Q: The target is a LEA type 2 family protein from Methanoregula: MFWLPLTLPLDAVPCCGLFIKDPEIKVKNIALMSLSLSSLSLDVTLAVTNPNLIGITIKTLNFNVFYQDGENWTYLTCGSQKDIAISKGSCEITIPVTVDNMKLMSAIVFIVAKGTITLRIKGVAVLSLLGFSPKIPFMHVTTVPLKLPGA

The starting design is a 70-residue minibinder: PRVVILNDGNIIVIYDENDSVEDILEGIERAVRRVEREGKHGMIVLYYEPLERPWYFNNYEEAKRFLESQ

Modelled complex:
């Protein structure tokens, strides 16, 4: 271990312009990929903006998906991804999620009859940054139409 | 009526009091033929929209008997 940090006195960095800003994570799109009476598949696309001058790494990205059931939010599924390299600027990450639960049959019928589903995505990205692991929460609510092929 | 064929071969028919039995049955029959051509099999769900009430049937003949008994 060498003393390179000691060549930078701490009091010599009172106006250091090197601040790491939190990346911005927004849900850009949720696409319905398939639908059955006991399952549905979604592609969740996240827009990630890195406002920093250097690349950053998302060590883990986890989120839960809920659907609106009347006045309540009911857990539907979750998604995750690891070790995502985020360069300077903007990028998109698409995460497939699947629900396979026979107990959802009546909910699926209701959703199909209504023609839309209202989803809540709630998640956390954990960064890997210079020995720190800051956590970036994100949440998004959107209504997805259940548009049929050929309509 | 509105007919939705799911990826697993299940069929959902959304209808109301303005839909004739003939039109509903035609919709089911077309959907069943398509599902069978794809090598699939599924239930038929008749969803009466004004009451938000589903009825589940294992095949076309059960759905037909239900509609004709109304």
């Amino acid at each position: 271990m060498f003393w390179l940090p000691l060549t930078l006195p701490l009091d010599a960095v009172p106006c250091c312009g090197l601040f790491i800003k939190d990346p911005e994570i927004k849900v850009k799109n949720i696409a319905l990929m398939s639908l059955s009476l006991s399952s549905l598949s979604l592609d969740v696309t996240l827009a990630v903006t890195n406002p920093n001058l250097i690349g950053i790494t998302i060590k883990t990205l986890n989120f839960n998906v809920f659907y609106q059931d009347g006045e309540n939010w009911t857990y539907l599924t979750c998604g995750s991804q690891k070790d995502i390299a985020i360069s300077k600027g903007s990028c998109e990450i698409t995460i497939p999620v699947t629900v396979d639960n026979m107990k959802l049959m009546s909910a699926i019928v209701f959703i199909v009859a209504k023609g839309t589903i209202t989803l809540r995505i709630k998640g956390v990205a954990v960064l890997s940054l210079l020995g720190f692991s800051p956590k970036i929460p994100f949440m998004h609510v959107t209504t997805v139409p259940l548009k049929l092929p050929g309509a | 009526p509105r007919v939705v064929i799911l990826n697993d071969g299940n069929i959902i028919v959304i209808y109301d009091e303005n839909d004739s039995v003939e039109d509903i049955l035609e919709g089911i029959e077309r959907a069943v033929r398509r599902v069978e051509r794809e090598g699939k099999h599924g239930m038929i769900v008749l969803y009466y929209e004004p009451l938000e009430r589903p009825w589940y049937f294992n095949n076309y003949e059960e759905a037909k008997r239900f509609l004709e008994s109304q």

How does it sit on the target?

A: All structures and outcomes here are computed predictions, not measurements. The binder lays its sheet against a target helix and a neighboring strand. Binder Val4, Ile12, Ile14, Val45, Tyr47 and Tyr56 cover the helix's Met105, Val109, Val112 and Ala113, while binder Arg2 hydrogen-bonds to the backbone of the last two. Binder Leu6, Asn7, Asp8 and Asn10 meet the target from Ser34 to Leu37. Each mutant is made from, and compared with, the best design so far, called the parent sequence.

Q: What does p.Leu6Ala + p.Tyr47Ser do?

A: It ranks far lower, with no reliable binding pose. In the parent sequence, Leu6 rests against target Leu35, Ser36 and Leu37, and Tyr47 against target Val109 and Ala113. Shrinking both probably uncovers both patches, though this mutant cannot apportion the loss.

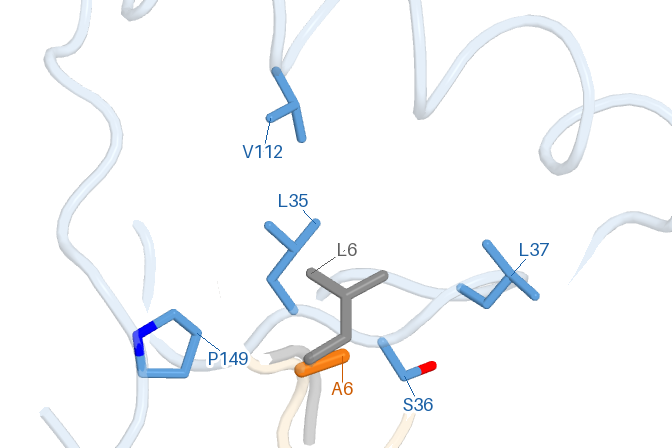
The p.Leu6Ala edit near target Leu35, Ser36 and Leu37, with the old side chain gray, the new one orange and target residues blue. Dashes in these pictures mark polar contacts in a single prediction; the text follows the consensus of the predictions, so the two can differ.

Q: And p.Tyr47Leu?

A: Predicted binding is about the same, so Tyr47 stays. On the binder's third strand, leucine touches target Phe110 instead of Val109 and Ala113, perhaps an even exchange of hydrophobic contact.

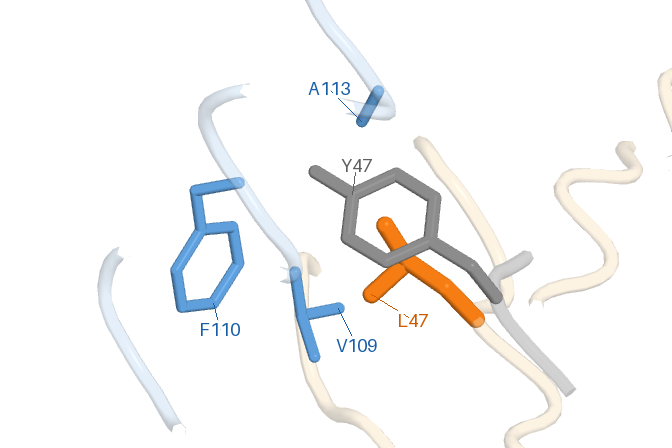
The p.Tyr47Leu edit beside target Val109, Phe110 and Ala113.

Q: What about p.Val3Ile?

A: The mutant ranks about level and is not kept. Neither side chain at this first-strand position makes steady contact with the target.

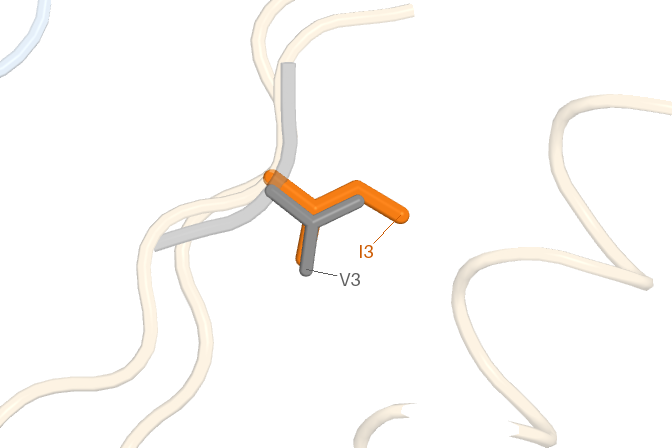
The p.Val3Ile edit, with no target residue near enough to draw.

Q: How does p.Arg2Phe fare?

A: It is predicted to weaken binding greatly, and no dependable pose emerges. Phenylalanine's side chain cannot donate the hydrogen bonds that arginine sends from the first strand to the backbone of target Val112 and Ala113, which suggests those bonds anchor the binder.

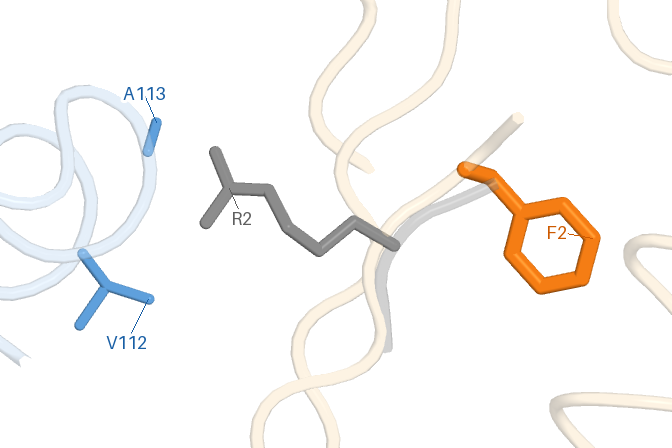
The p.Arg2Phe edit overlaid on the parent pose, near target Val112 and Ala113.

Q: What happens with p.Asp8Asn + p.Tyr56Arg?

A: Predicted binding is much weaker, and the binder's placement is uncertain. Its loop residue Asp8 normally touches target Ser36 and hydrogen-bonds to the backbone of target Leu37, while its fourth-strand Tyr56 covers target Met105 and Val109. Removing the loop's charge, adding a charge beside nonpolar residues, or both could be responsible.

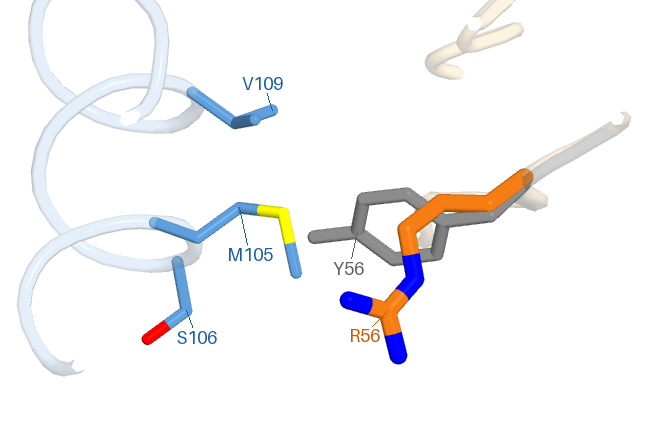
The p.Tyr56Arg edit overlaid on the parent pose, near target Met105, Ser106 and Val109.

Q: And p.Asn7Gln?

A: The ranking is essentially unchanged, and the parent sequence keeps Asn7. Glutamine still touches target Ser34, but this loop position loses its hydrogen bonds to the backbone of target Leu35. Those bonds therefore seem dispensable here.

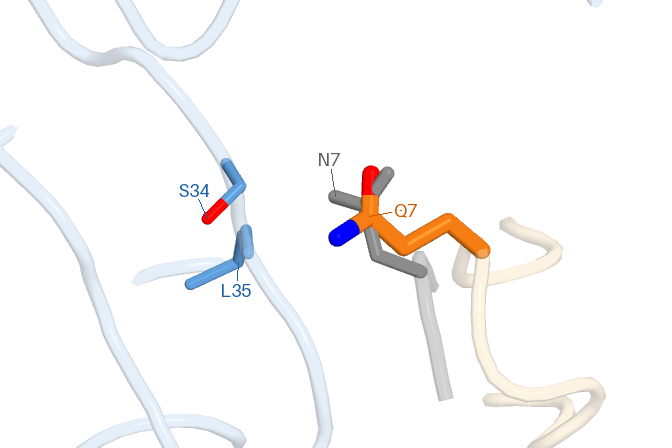
The p.Asn7Gln edit beside target Ser34 and Leu35.

Q: What does p.Leu6Trp do?

A: It is predicted to diminish binding. Tryptophan on the first strand keeps target Leu35 but trades Ser36 and Leu37 for Ile108 and Leu148, and the pose shifts. Binder Asn7 gains contact with target Leu37, and binder Asn10 and Ile12 with target Met105. However, hydrogen bonds from binder Arg2 to target Val112 and binder Asn7 to target Leu35 disappear. The ring is probably too bulky for the original fit.

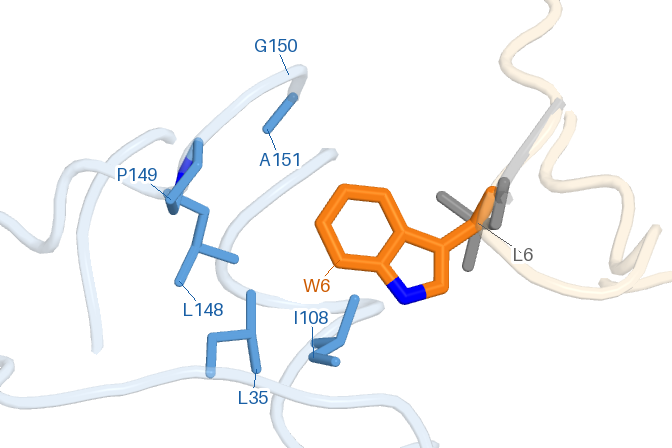
The p.Leu6Trp edit near target Leu35, Ile108 and Leu148, with the old binder overlaid on the new pose.

Q: And p.Leu6Ala by itself?

A: This mutant ranks far lower and has no trustworthy pose, so the alanine is damaging even with binder Tyr47 intact. A methyl group is probably too short to fill leucine's place against target Leu35, Ser36 and Leu37.

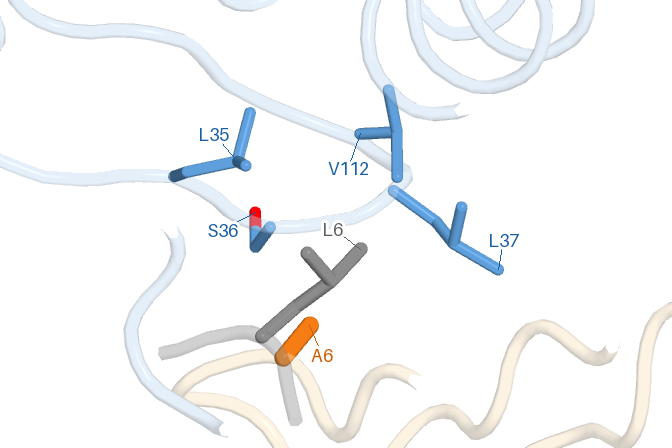
The p.Leu6Ala edit beside target Leu35, Ser36, Leu37 and Val112.

Q: What about p.Tyr47Phe?

A: It is predicted to strengthen binding, and Phe47 enters the parent sequence. The ring keeps target Val109 and Ala113 and adds Phe110, combining the contacts that tyrosine and leucine make separately. Without the hydroxyl, it plausibly suits this nonpolar helix face better.

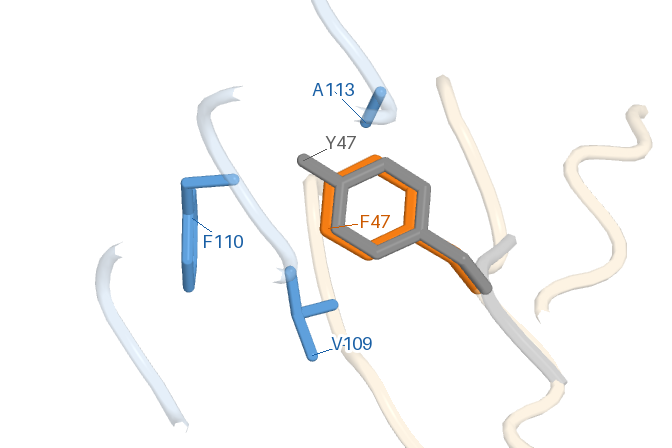
The p.Tyr47Phe edit beside target Val109, Phe110 and Ala113.

Q: How does p.Phe47Tyr + p.Tyr56Phe compare?

A: Predicted binding is weaker. Binder position 47 loses target Phe110 again, while binder Phe56 retains target Met105 and Val109. The reversion could explain the drop, leaving the effect of Phe56 alone unknown.

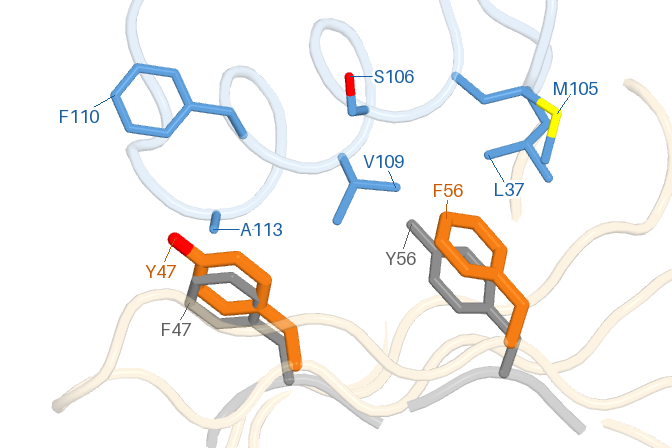
The p.Phe47Tyr + p.Tyr56Phe edits near target Met105, Val109, Phe110 and Ala113.

Q: And p.Asp8Asn + p.Ile14Val?

A: The pair ranks far lower, without a credible pose. Valine shortens a second-strand side chain that touches target Ala113, and asparagine neutralizes the residue beside target Ser36 and Leu37. Both mutants containing Asn8 fare badly, which is suggestive, but neither isolates it.

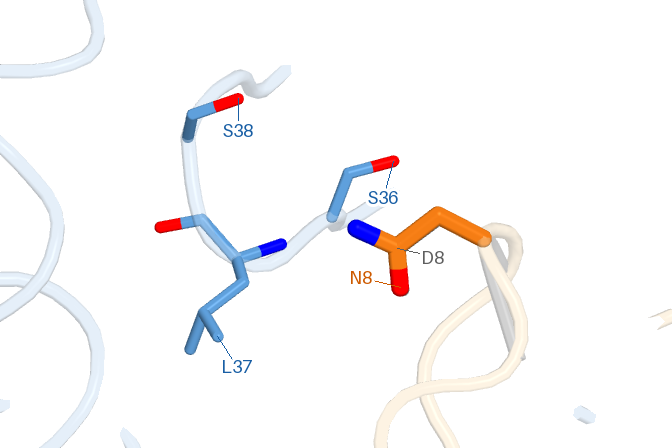
The p.Asp8Asn edit overlaid on the parent pose, near target Ser36, Leu37 and Ser38.

Q: What comes of p.Leu6Phe?

A: It ranks lower. Phenylalanine still meets target Leu35, Ser36 and Leu37, and binder Ile12 gains target Leu37. Yet, as with tryptophan, binder Arg2 loses its hydrogen bond to target Val112, and binder Asn7 its bonds to target Leu35. A ring here seems to disturb the surrounding fit.

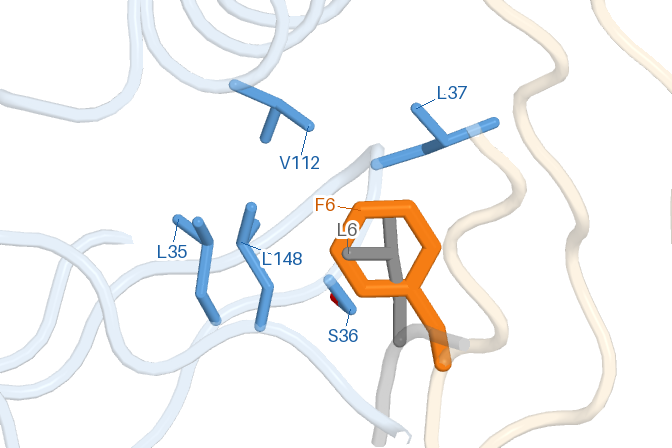
The p.Leu6Phe edit beside target Leu35, Ser36 and Leu37.

Q: What about p.Asp8Asn alone?

A: It is predicted to diminish binding sharply, and the binder cannot be placed reliably. This edit could thus account for both earlier pairs containing it, though their other edits are not cleared. Asparagine is similar in size to aspartate, so the charged carboxylate probably matters, perhaps as a better hydrogen-bond acceptor for the backbone of target Leu37.

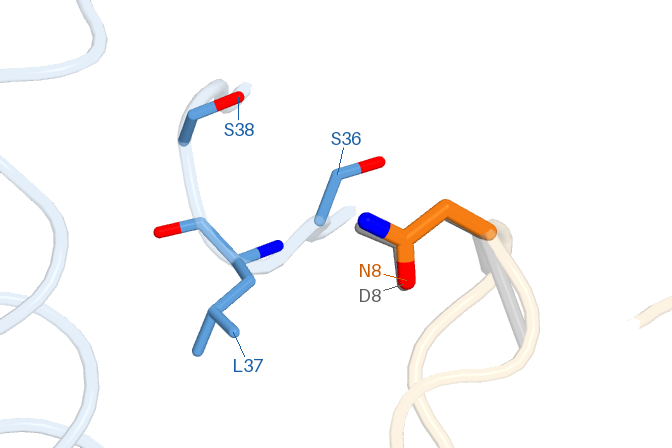
The p.Asp8Asn edit near target Ser36, Leu37 and Ser38, overlaid on the parent pose.

Q: How does p.Tyr56His fare?

A: Predicted binding is weaker. Where tyrosine lies against target Met105 and Val109, histidine only grazes Val109. The smaller, more polar ring likely covers this hydrophobic patch poorly.

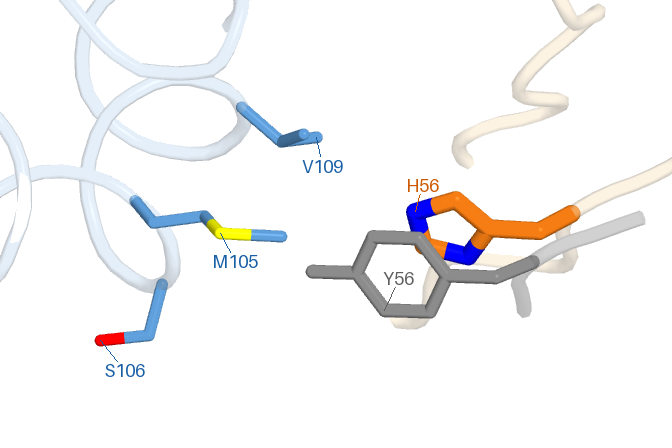
The p.Tyr56His edit beside target Met105, Ser106 and Val109.

Q: And p.Ile12Phe?

A: This edit is predicted to weaken binding. On the second strand, phenylalanine keeps target Val109 and Val112 and adds Leu37, while target Val109 loses binder Val45 and gains binder Pro54. The extra bulk may unsettle neighboring packing, though the contacts give no clear explanation.

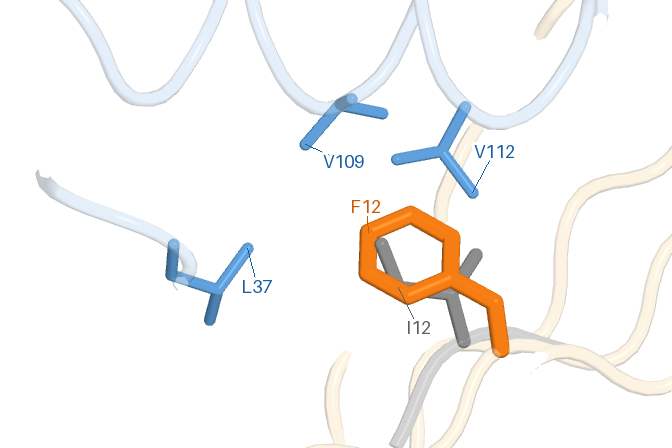
The p.Ile12Phe edit among target Leu37, Val109 and Val112.

Q: What does p.Phe47Pro + p.Glu52Asp do?

A: It ranks far lower, with no well-defined pose. Proline removes the aromatic ring from target Val109, Phe110 and Ala113 and, lacking a backbone NH, may disrupt the binder's sheet. Aspartate shortens a fourth-strand residue that only brushes target Phe110. Proline is the likelier cause, but the effects are not separated.

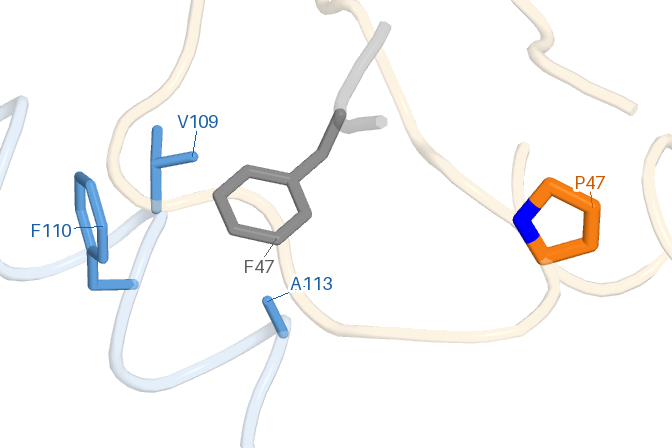
The p.Phe47Pro edit overlaid on the parent pose, near target Val109, Phe110 and Ala113.

Q: And p.Ile5Trp + p.Asn10Leu?

A: Predicted binding is far weaker, and the pose is unresolved. In the parent sequence, first-strand Ile5 hardly reaches target Leu148, and second-strand Asn10 sits against target Leu37. Tryptophan might crowd the fold, or leucine might disturb the nearby binder loop; either or both could matter.

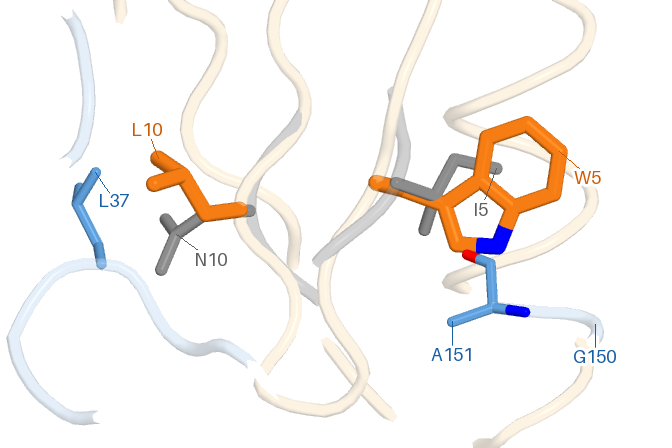
The p.Ile5Trp + p.Asn10Leu edits overlaid on the parent pose, near target Leu37, Gly150 and Ala151.

Q: What about p.Ile12Arg?

A: It is predicted to weaken binding severely, leaving no convincing pose. Isoleucine faces target Val109 and Val112, where a long, charged side chain would probably be buried without a partner.

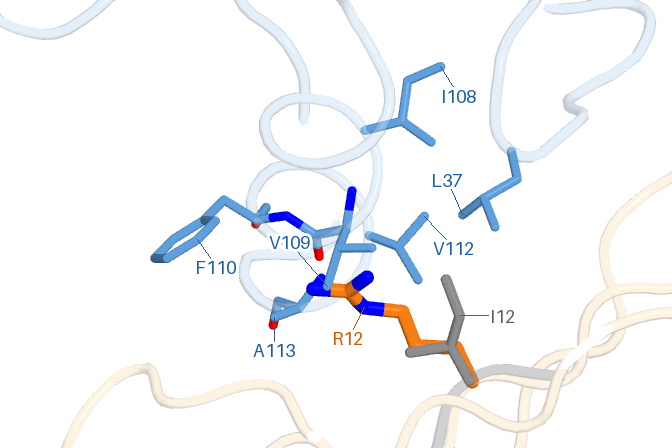
The p.Ile12Arg edit overlaid on the parent pose, near target Leu37, Val109 and Val112.

Q: How does p.Asn10Ser + p.Val32Thr fare?

A: It is predicted to boost binding greatly and becomes the parent sequence. Binder Ser10 still touches target Leu37, while position 32, in the binder's first helix, has no steady target contact before or after. Elsewhere, binder Asn7 now rests against target Leu35, binder Asp8 gains a backbone hydrogen bond to target Ser36, and binder Met43 reaches target Leu37. The smaller serine may let the loop settle closer, but an indirect contribution from threonine cannot be excluded.

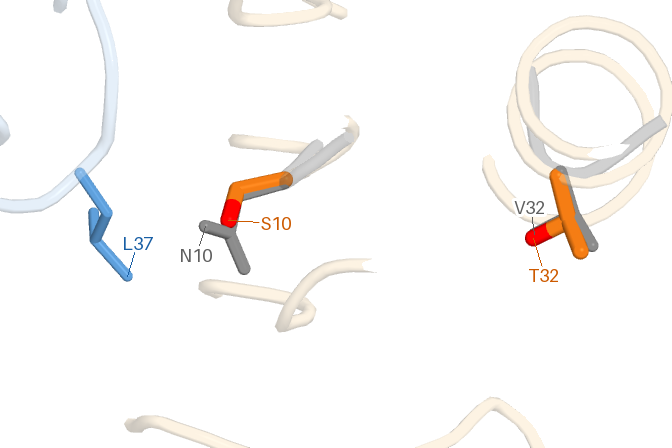
The p.Asn10Ser + p.Val32Thr edits, shown with target Leu37.

Q: Which design ranks highest overall?

A: The one carrying p.Asn10Ser + p.Val32Thr + p.Tyr47Phe, which ranks far higher than the start and has a confidently predicted interface: PRVVILNDGSIIVIYDENDSVEDILEGIERATRRVEREGKHGMIVLFYEPLERPWYFNNYEEAKRFLESQ

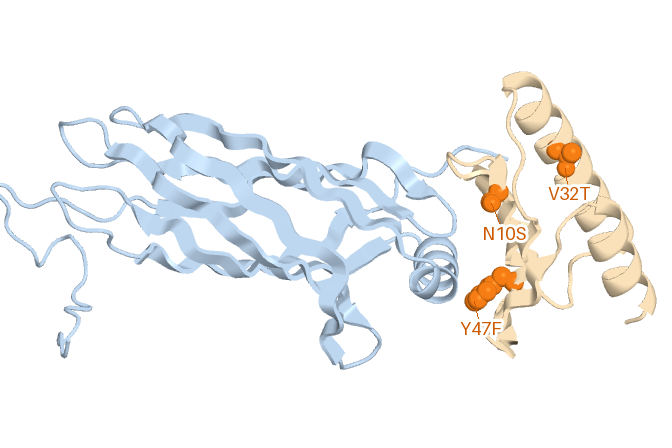
The whole final complex, with the target pale blue, the binder pale orange and side chains that differ from the start as orange spheres.

Q: What does this target want from a binder?

A: The predictions favor a closely fitted hydrophobic sheet with polar anchors at its edges. Binder position 6 prefers leucine against target Leu35 to Leu37, and position 12 isoleucine against target Val109 and Val112. Phenylalanine at 47 spans target Val109, Phe110 and Ala113, while tyrosine at 56 covers target Met105 and Val109. Binder Arg2 and Asp8 supply the apparent anchors by hydrogen-bonding to the target's backbone, and binder Ser10 and Thr32 are favored as a pair.

On the binder, the predictions argue against alanine or bulky rings at 6, a ring or positive charge at 12, histidine at 56, phenylalanine at 2 and probably proline at 47. At position 8, even the seemingly mild change to asparagine is one to avoid.